Engineer: The target is VPS28, a subunit of the ESCRT-I protein-sorting complex, and the binder is an 88-residue minibinder.

Target sequence: HHMGNLNRCIADIVSLFITVMDKLRLEIRAMDEIQPDLRELMETMNRMSHLPPDFEGREKVSQWLQKLSSMSASDELDDSQVRQMLFDLESAYNAFNRFLHS

Starting binder: PNPDDPTLEDYDAFLESLDQIFRTIDRATAADVGRLRVAQSLMEVMIDEGIRIFAELGSPGSPAIIARLREVRADLRAAFAERIARRQ

Structure prediction before any mutation:
């Protein structure tokens, strides 16, 4: 059963990284458009038992979820926040790739 | 049977997981070639790990599943090559 559960987590994580980064590049940056995907990404990483507790993507996603929690649903990330979030998510996405190849 | 052993349901769920990633890539119109190459790399890890698991299991059905996983890997490489070419 570990093959099916692990692969579903990997597929969800990859899909969520791609989806959020795509939204940000397409100028889709309102809190209610971003927060649900990041929340699901965090929950999925937490279900993945093989993922180290200190995986850098957890901390980066957690920090952004904290920032989003202070926003109203229609509030938008500004240009600086979009650039930083893209950088953080790209870094986490690449780190996830390195983890799976280790 | 050992409850930790992979099943046909695990294999079906695996194929659905690959299809999920392809659907996501097709919807992600701003995803660049670099993001697609990482996605392909991750999906190949999933397939190669599946091959390893069934090889270690050694059941009578394992050779057929491994052969199918190798075919899936080839199909995946072709599908990504097409998508990457369209984005360049």
């Amino acid at each position: 059963h570990h093959m099916g559960n692990l692969n579903r987590c990997i597929a969800d994580i990859v899909s969520l990284f791609i989806t959020v980064m795509d939204k940000l590049r397409l100028e889709i940056r309102a809190m209610d458009e971003i927060q649900p995907d990041l929340r699901e990404l965090m929950e999925t990483m937490n279900r993945m038992s093989h993922l180290p507790p200190d995986f850098e993507g957890r901390e980066k996603v957690s920090q952004w979820l904290q920032k989003l929690s202070s926003m109203s649903a229609s509030d938008e990330l500004d240009d600086s926040q979009v650039r930083q979030m893209l950088f953080d998510l790209e870094s986490a996405y690449n780190a996830f790739n390195r983890f799976l190849h280790s | 049977p050992n409850p930790d052993d992979p099943t046909l349901e695990d294999y079906d769920a695996f194929l659905e997981s690959l299809d999920q990633i392809f659907r996501t890539i097709d919807r992600a119109t701003a995803a660049d070639v670099g993001r697609l190459r990482v996605a392909q790399s991750l999906m190949e890890v999933m397939i190669d790990e599946g091959i390893r698991i069934f090889a270690e299991l050694g059941s009578p059905g394992s050779p057929a599943i491994i052969a199918r996983l190798r075919e899936v890997r080839a199909d995946l490489r072709a599908a990504f090559a097409e998508r990457i070419a369209r984005r360049q």

Where do they meet?

Analyst: On a mostly helical face of the target. Binder helix 1 runs along target N7, A11 and S15, the following loop meets target D22, and helix 2 lies against target V14, Y93, N97 and L100. Every structure and binding outcome here is a computational prediction rather than a measurement.

Engineer: Would the first step, D5E+V38A, leave the binder holding the target any differently?

Analyst: Yes, far more weakly, by prediction. Binder D5, in the opening loop, only grazes target H1, while V38 on helix 2 rests against target Y93 and N97. The variant has no reliable bound position. Lost valine packing is a plausible cause, but this step cannot separate the mutations.

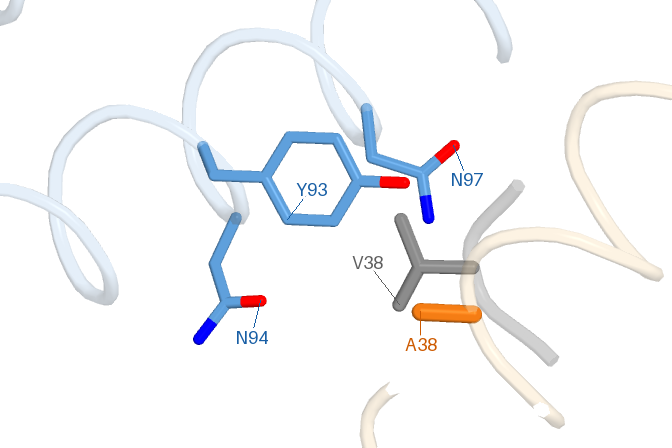
V38A beside target Y93, N94 and N97, with the old side chain gray, the new one orange and target residues blue. The close-ups each come from a single predicted structure, whose polar contacts are dashed; the text counts only contacts that most of the models share.

Engineer: With T24Y+S41Q, does the binder become less sticky?

Analyst: Yes, it is predicted to be much less sticky. T24 on binder helix 1 hydrogen-bonds to target S15 and touches I18; S41 on helix 2 hydrogen-bonds to target N97 and H101. Larger side chains may overshoot these partners, though the variant cannot be placed with confidence and either mutation could be responsible.

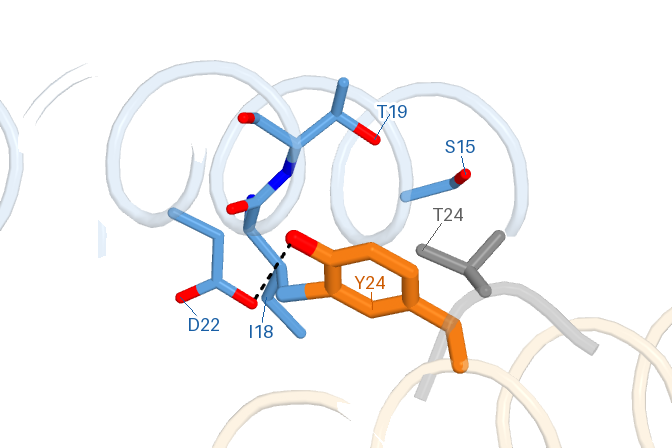
T24Y with target S15, I18, T19 and D22.

Engineer: Is P6I likely to hurt the interaction?

Analyst: No, the predicted interaction stays about the same. Binder P6, in the opening loop, only brushes target M3, and isoleucine finds no lasting partner. The backbone hydrogen bond from binder P3 to target H1 also disappears, apparently at little cost.

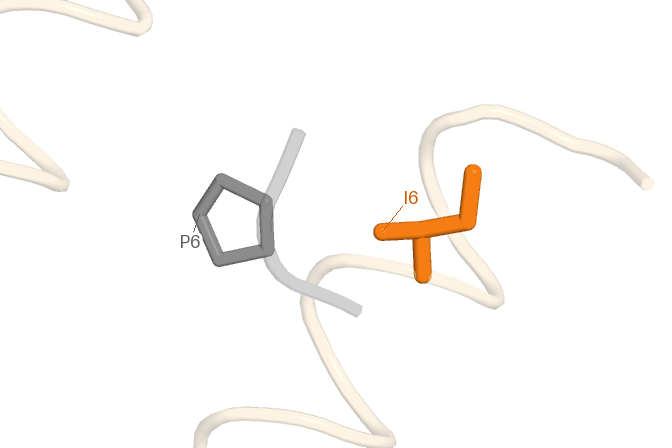
P6I, with the old binder laid onto the new pose and no target residue near enough to draw.

Engineer: Is binding better after A30G+A39I, or not?

Analyst: Not better; it is computed to be far worse. Binder loop residue A30 touches target L26 and hydrogen-bonds through its backbone to D22. On binder helix 2, the A39 backbone bonds to target Y93. No dependable complex emerges. Glycine might loosen the loop, or isoleucine might crowd the tyrosine.

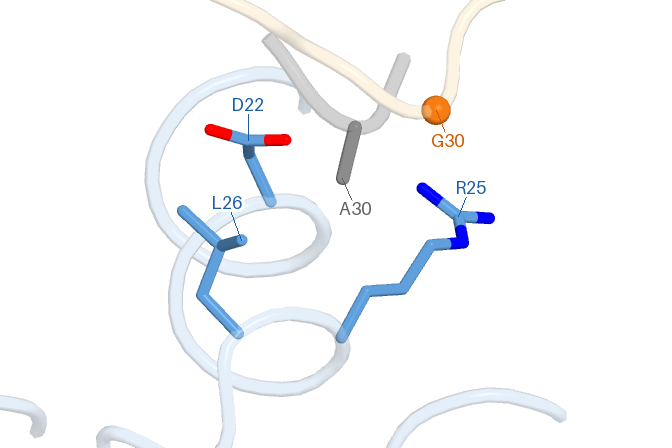
A30G with target D22, R25 and L26.

Engineer: Is D4T a stronger or weaker binder than the best design so far?

Analyst: Neither, it is predicted to be about on par. Binder D4 skims target H1 and H2, while threonine makes no consistent contact. Binder P3 again loses its bond to target H1, suggesting that the opening loop contributes little.

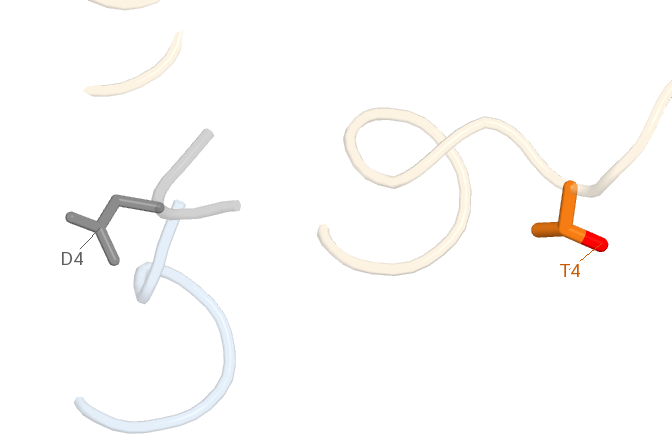
D4T, with the old binder laid onto the new pose and no target residue within drawing range.

Engineer: Would V38F make the binder hold on any differently?

Analyst: Yes, far more weakly in the model. Valine's packing against target Y93 and N97 gives way to an uncertain placement of the binder. Phenylalanine is also hydrophobic, so the likely difficulty is fitting its large ring.

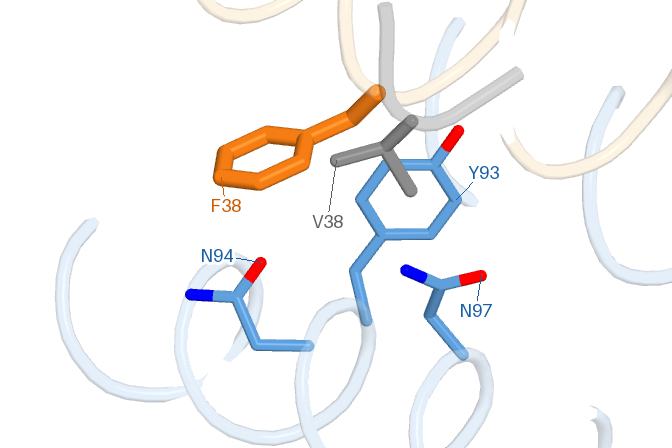
V38F with target Y93, N94 and N97.

Engineer: Does D32T+I53A make the binder less sticky?

Analyst: No, it is predicted to become stickier. Binder loop residue D32 has no stable contact, whereas threonine just reaches target R25. On binder helix 2, I53 grazes target H2 and M3, and alanine gives that up. These faint contacts do not explain the gain, and neither mutation can take sole credit. This replaces the start as the best design so far, and both mutations carry forward.

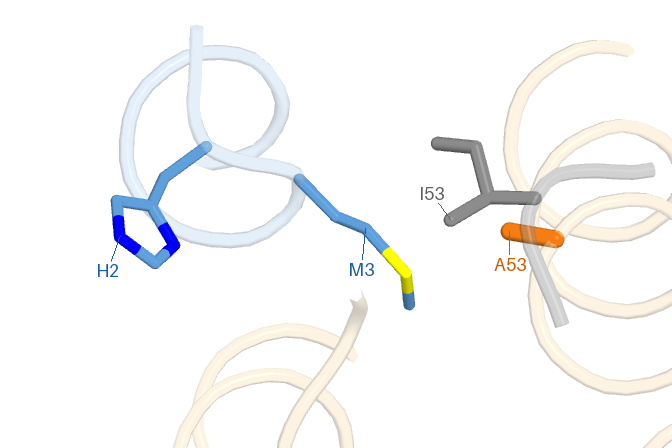
I53A with target H2 and M3.

Engineer: Is adding A39K likely to hurt?

Analyst: Yes, it is expected to hurt badly. Binder A39 sits close enough to target Y93 for a backbone hydrogen bond, and with lysine there is no convincing bound arrangement. That close approach probably leaves little room for a long side chain, which would also fit the A30G+A39I result.

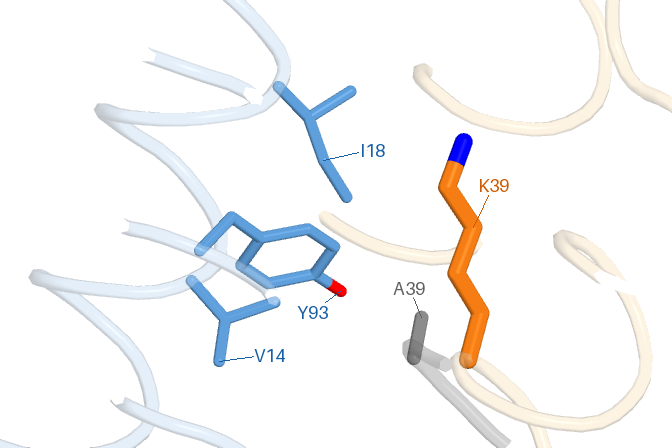
A39K with target V14, I18 and Y93.

Engineer: Is binding better after S17K+V38S, or not?

Analyst: No, predicted binding is far worse. S17 on binder helix 1 lightly touches target N7, R8 and A11, and binder V38 lies against target Y93 and N97. Lysine could repel R8, and serine could sacrifice nonpolar packing, but there is no trustworthy pose to support either reading.

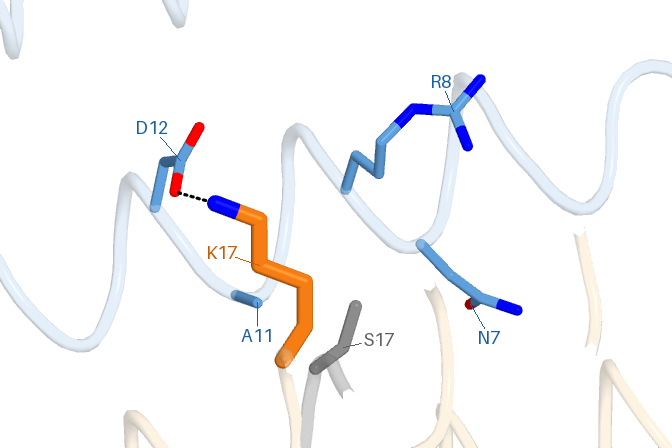
S17K with target N7, R8, A11 and D12.

Engineer: Is I21Y+T29K stronger or weaker than the best design so far?

Analyst: Much weaker, by prediction. I21 on binder helix 1 sits against target A11, while loop residue T29 has only slight side-chain contact with target D22 and L26. The new contacts are uncertain. Tyrosine may be too bulky between the helices, although the lysine could also contribute.

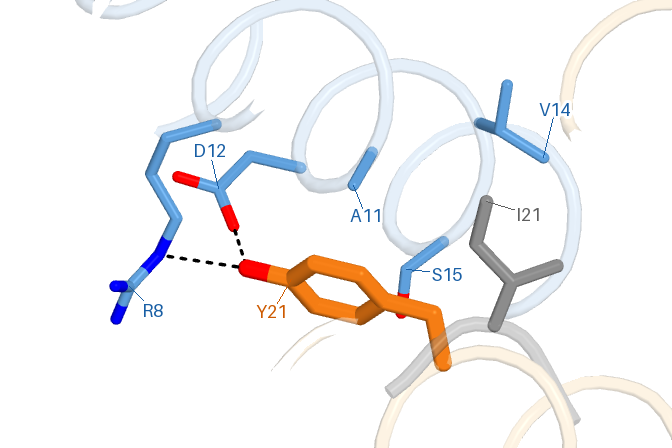
I21Y with target R8, A11, D12, V14 and S15.

Engineer: Would L42Y change how well the binder holds the target?

Analyst: Yes, it is modelled to bind more weakly. L42 on binder helix 2 nestles among target V14, F96, N97 and L100. Tyrosine keeps those neighbours, adds Y93 and hydrogen-bonds to the backbones of Y93 and N97. Fitting a large ring with a polar tip into this mostly hydrophobic patch may cost more than the bonds return.

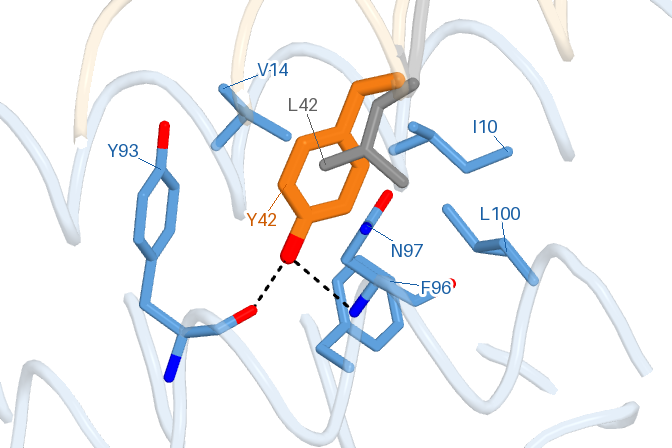
L42Y with target V14, Y93, F96, N97 and L100.

Engineer: With A28H, does the binder lose stickiness?

Analyst: Yes, a great deal in the prediction. Binder loop residue A28 rests on target D22. Histidine also reaches target I18 and T19, and hydrogen-bonds to T19 and D22. The added contacts do not explain the loss; perhaps the ring strains the loop's fit.

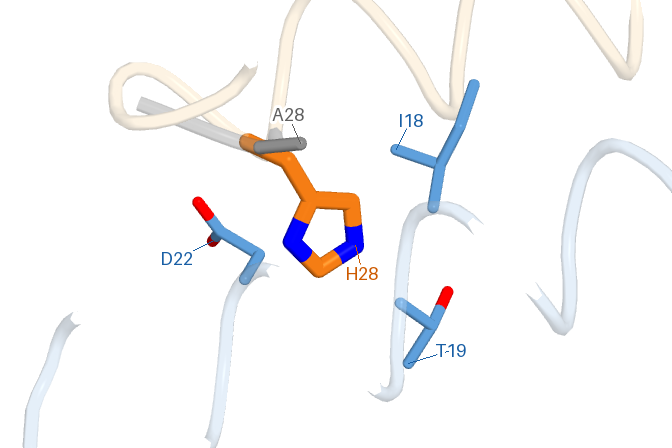
A28H with target I18, T19 and D22.

Engineer: Is P3K+L42N likely to harm the interaction?

Analyst: Yes, the predicted harm is large. Binder P3 only skims target H1 and H2, whereas binder L42 occupies the patch around target V14, F96 and L100. The variant has no well-defined placement. Polar asparagine would suit that patch poorly, though its effect is not isolated.

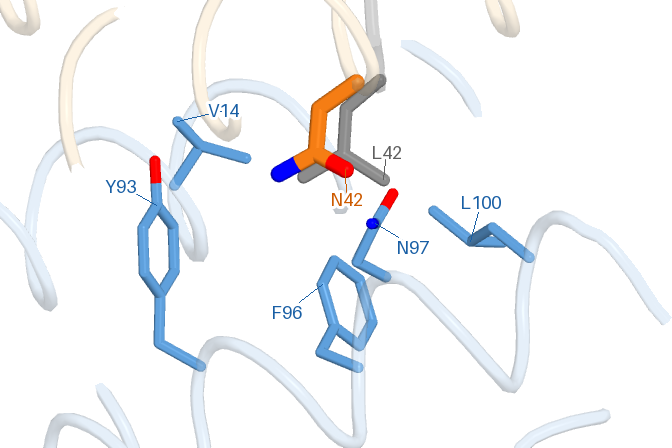
L42N, laid onto the earlier design's pose, with target V14, Y93, F96, N97 and L100.

Engineer: Is binding better after L42K alone?

Analyst: No, it is computed to be far worse. Leucine's contacts with target V14, F96, N97 and L100 have no reliable counterpart in the variant. Burying a charge among largely nonpolar groups is costly, which is the likely reason.

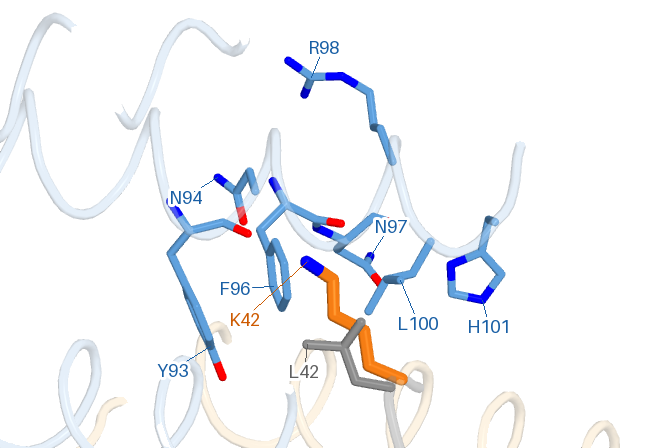
L42K, laid onto the earlier design's pose, with target Y93, F96, N97, L100 and H101.

Engineer: Is A28Y a stronger or weaker binder?

Analyst: Far weaker, the prediction says. Tyrosine keeps alanine's contact with target D22 and extends to K23 and L26, but binder A30 loses its backbone hydrogen bond to D22. Together with A28H, this suggests that the loop sits best with a small residue at 28.

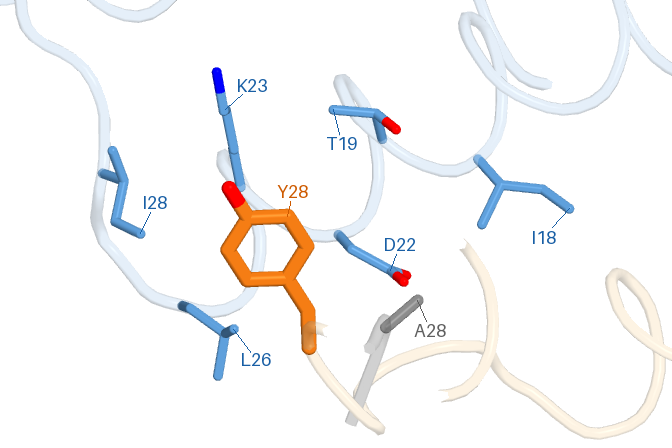
A28Y with target I18, T19, D22, K23 and L26.

Engineer: Would A30G by itself leave binding any different?

Analyst: No, essentially no different in the model. Glycine drops alanine's contact with target L26 but keeps the backbone bond to D22, so the methyl group seems dispensable. That points toward A39I in the earlier pair, although that step lacks D32T+I53A.

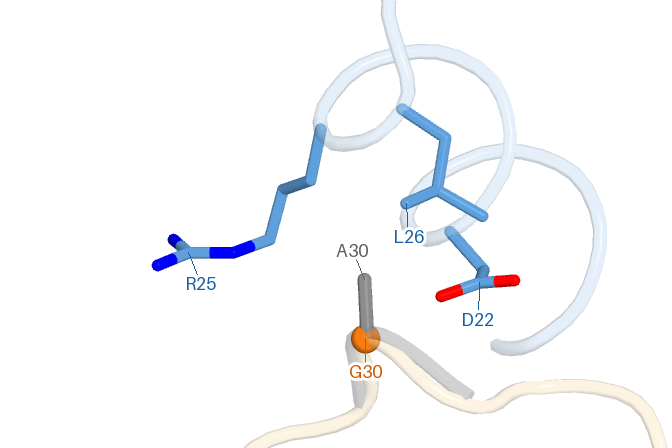
A30G alone, with target D22, R25 and L26.

Engineer: With D4L+V38A, does the binder become less sticky?

Analyst: Yes, it is expected to be far less sticky. Binder position 4 loses only a faint touch on target H1. Alanine at 38 keeps target Y93 but loses N97, and binder R35 loses its packing and backbone bond to Y93, while binder S17 gains contact with target N7. Since D4T is tolerated, V38A is the likelier cause, though leucine is not cleared.

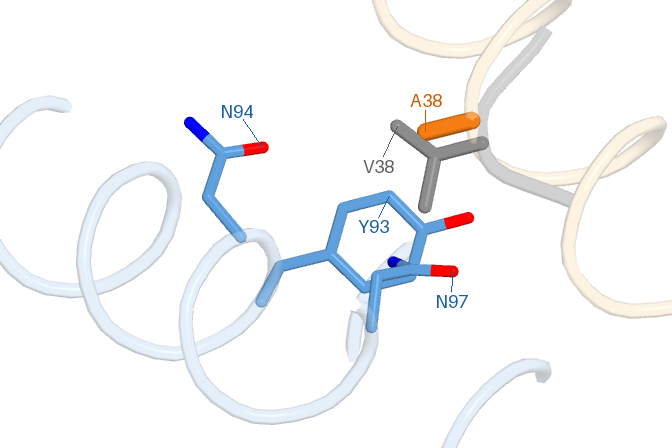
V38A with target Y93, N94 and N97.

Engineer: Is R35F likely to hurt the interaction?

Analyst: No, predicted binding stays about level. R35 on binder helix 2 touches target M21 and Y93 and forms a salt bridge with E90, but lies near positively charged R25. Phenylalanine lies against all four and keeps the backbone bond to Y93. Binder I21, T32 and V45 also gain packing on target V14, R25 and L100, respectively. Added packing and reduced repulsion may offset the lost salt bridge. The mutation is not carried forward.

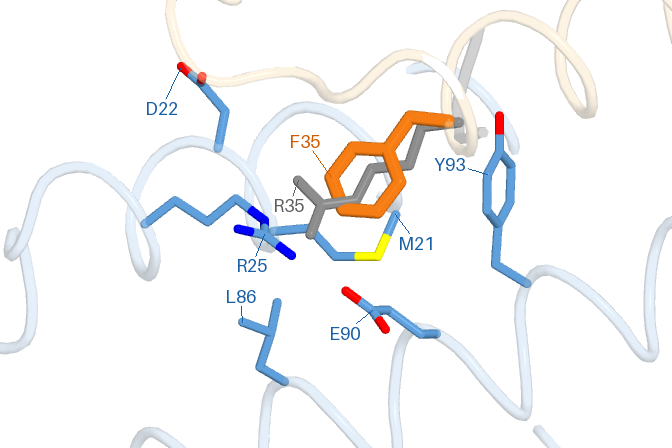
R35F with target M21, R25, E90 and Y93.

Engineer: Is binding better after L42I, or not?

Analyst: Better, yes, as predicted. Isoleucine keeps target V14, N97 and L100 but gives up F96. On binder helix 1, S17, I21 and I25 gain packing against target N7, V14 and I18, respectively. Isoleucine is hydrophobic and the same size as leucine but branches nearer the backbone, which may let the neighbouring helix settle closer. This mutation is kept.

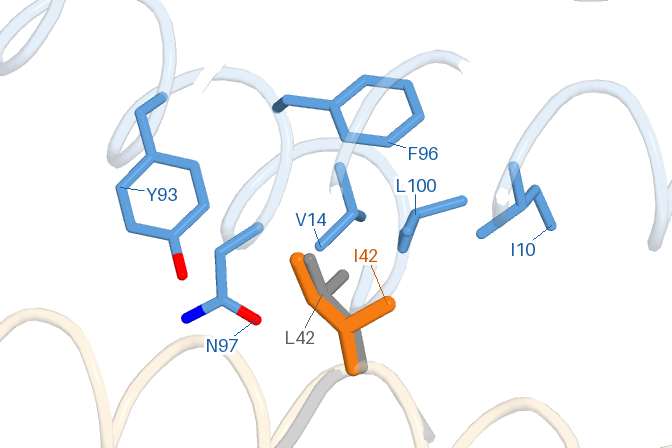
L42I with target I10, V14, Y93, F96, N97 and L100.

Engineer: Which design ranks highest overall?

Analyst: D32T+I53A+L42I, which has a confidently modelled interface and is predicted to bind far better than the start.

Its sequence: PNPDDPTLEDYDAFLESLDQIFRTIDRATAATVGRLRVAQSIMEVMIDEGIRAFAELGSPGSPAIIARLREVRADLRAAFAERIARRQ

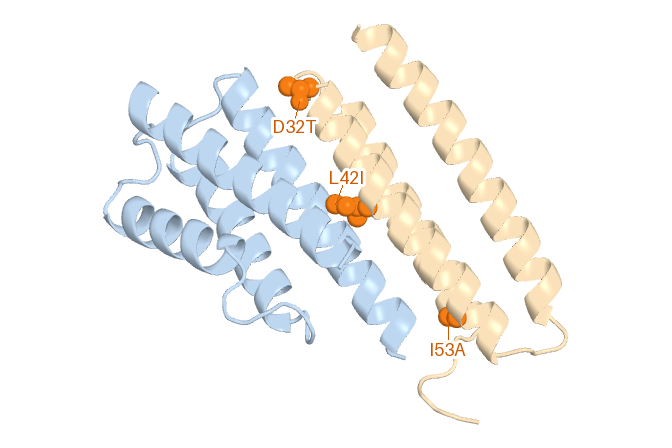
The whole final complex, with the target pale blue, the binder pale orange and the side chains that differ from the start as orange spheres.

Engineer: What does this target want from a binder?

Analyst: The predictions favor compact nonpolar side chains at the centre of binder helix 2. Position 42, facing target V14, N97 and L100, does best with isoleucine, then leucine; tyrosine is worse and lysine far worse. Beside target Y93, they favor valine at 38 and alanine at 39, though some of that evidence comes from paired mutations.

In the binder loop, they favor a small residue at 28 and intact backbone hydrogen bonds from positions 29 to 31 to target D22. The best design also keeps aliphatic I21 against target A11 and V14, and short polar T24 and S41 bonded to target S15 and to N97 and H101, respectively, although none is varied alone. D32T+I53A is favored as a pair, for unclear reasons.

There is latitude at binder positions 4 and 6, for glycine at 30 and for phenylalanine at 35. The predictions argue against rings at 28, 38 and 42 and lysine at 39 or 42. They also caution against judging a side chain by its added contacts, since extra hydrogen bonds at both 28 and 42 accompany weaker predicted binding.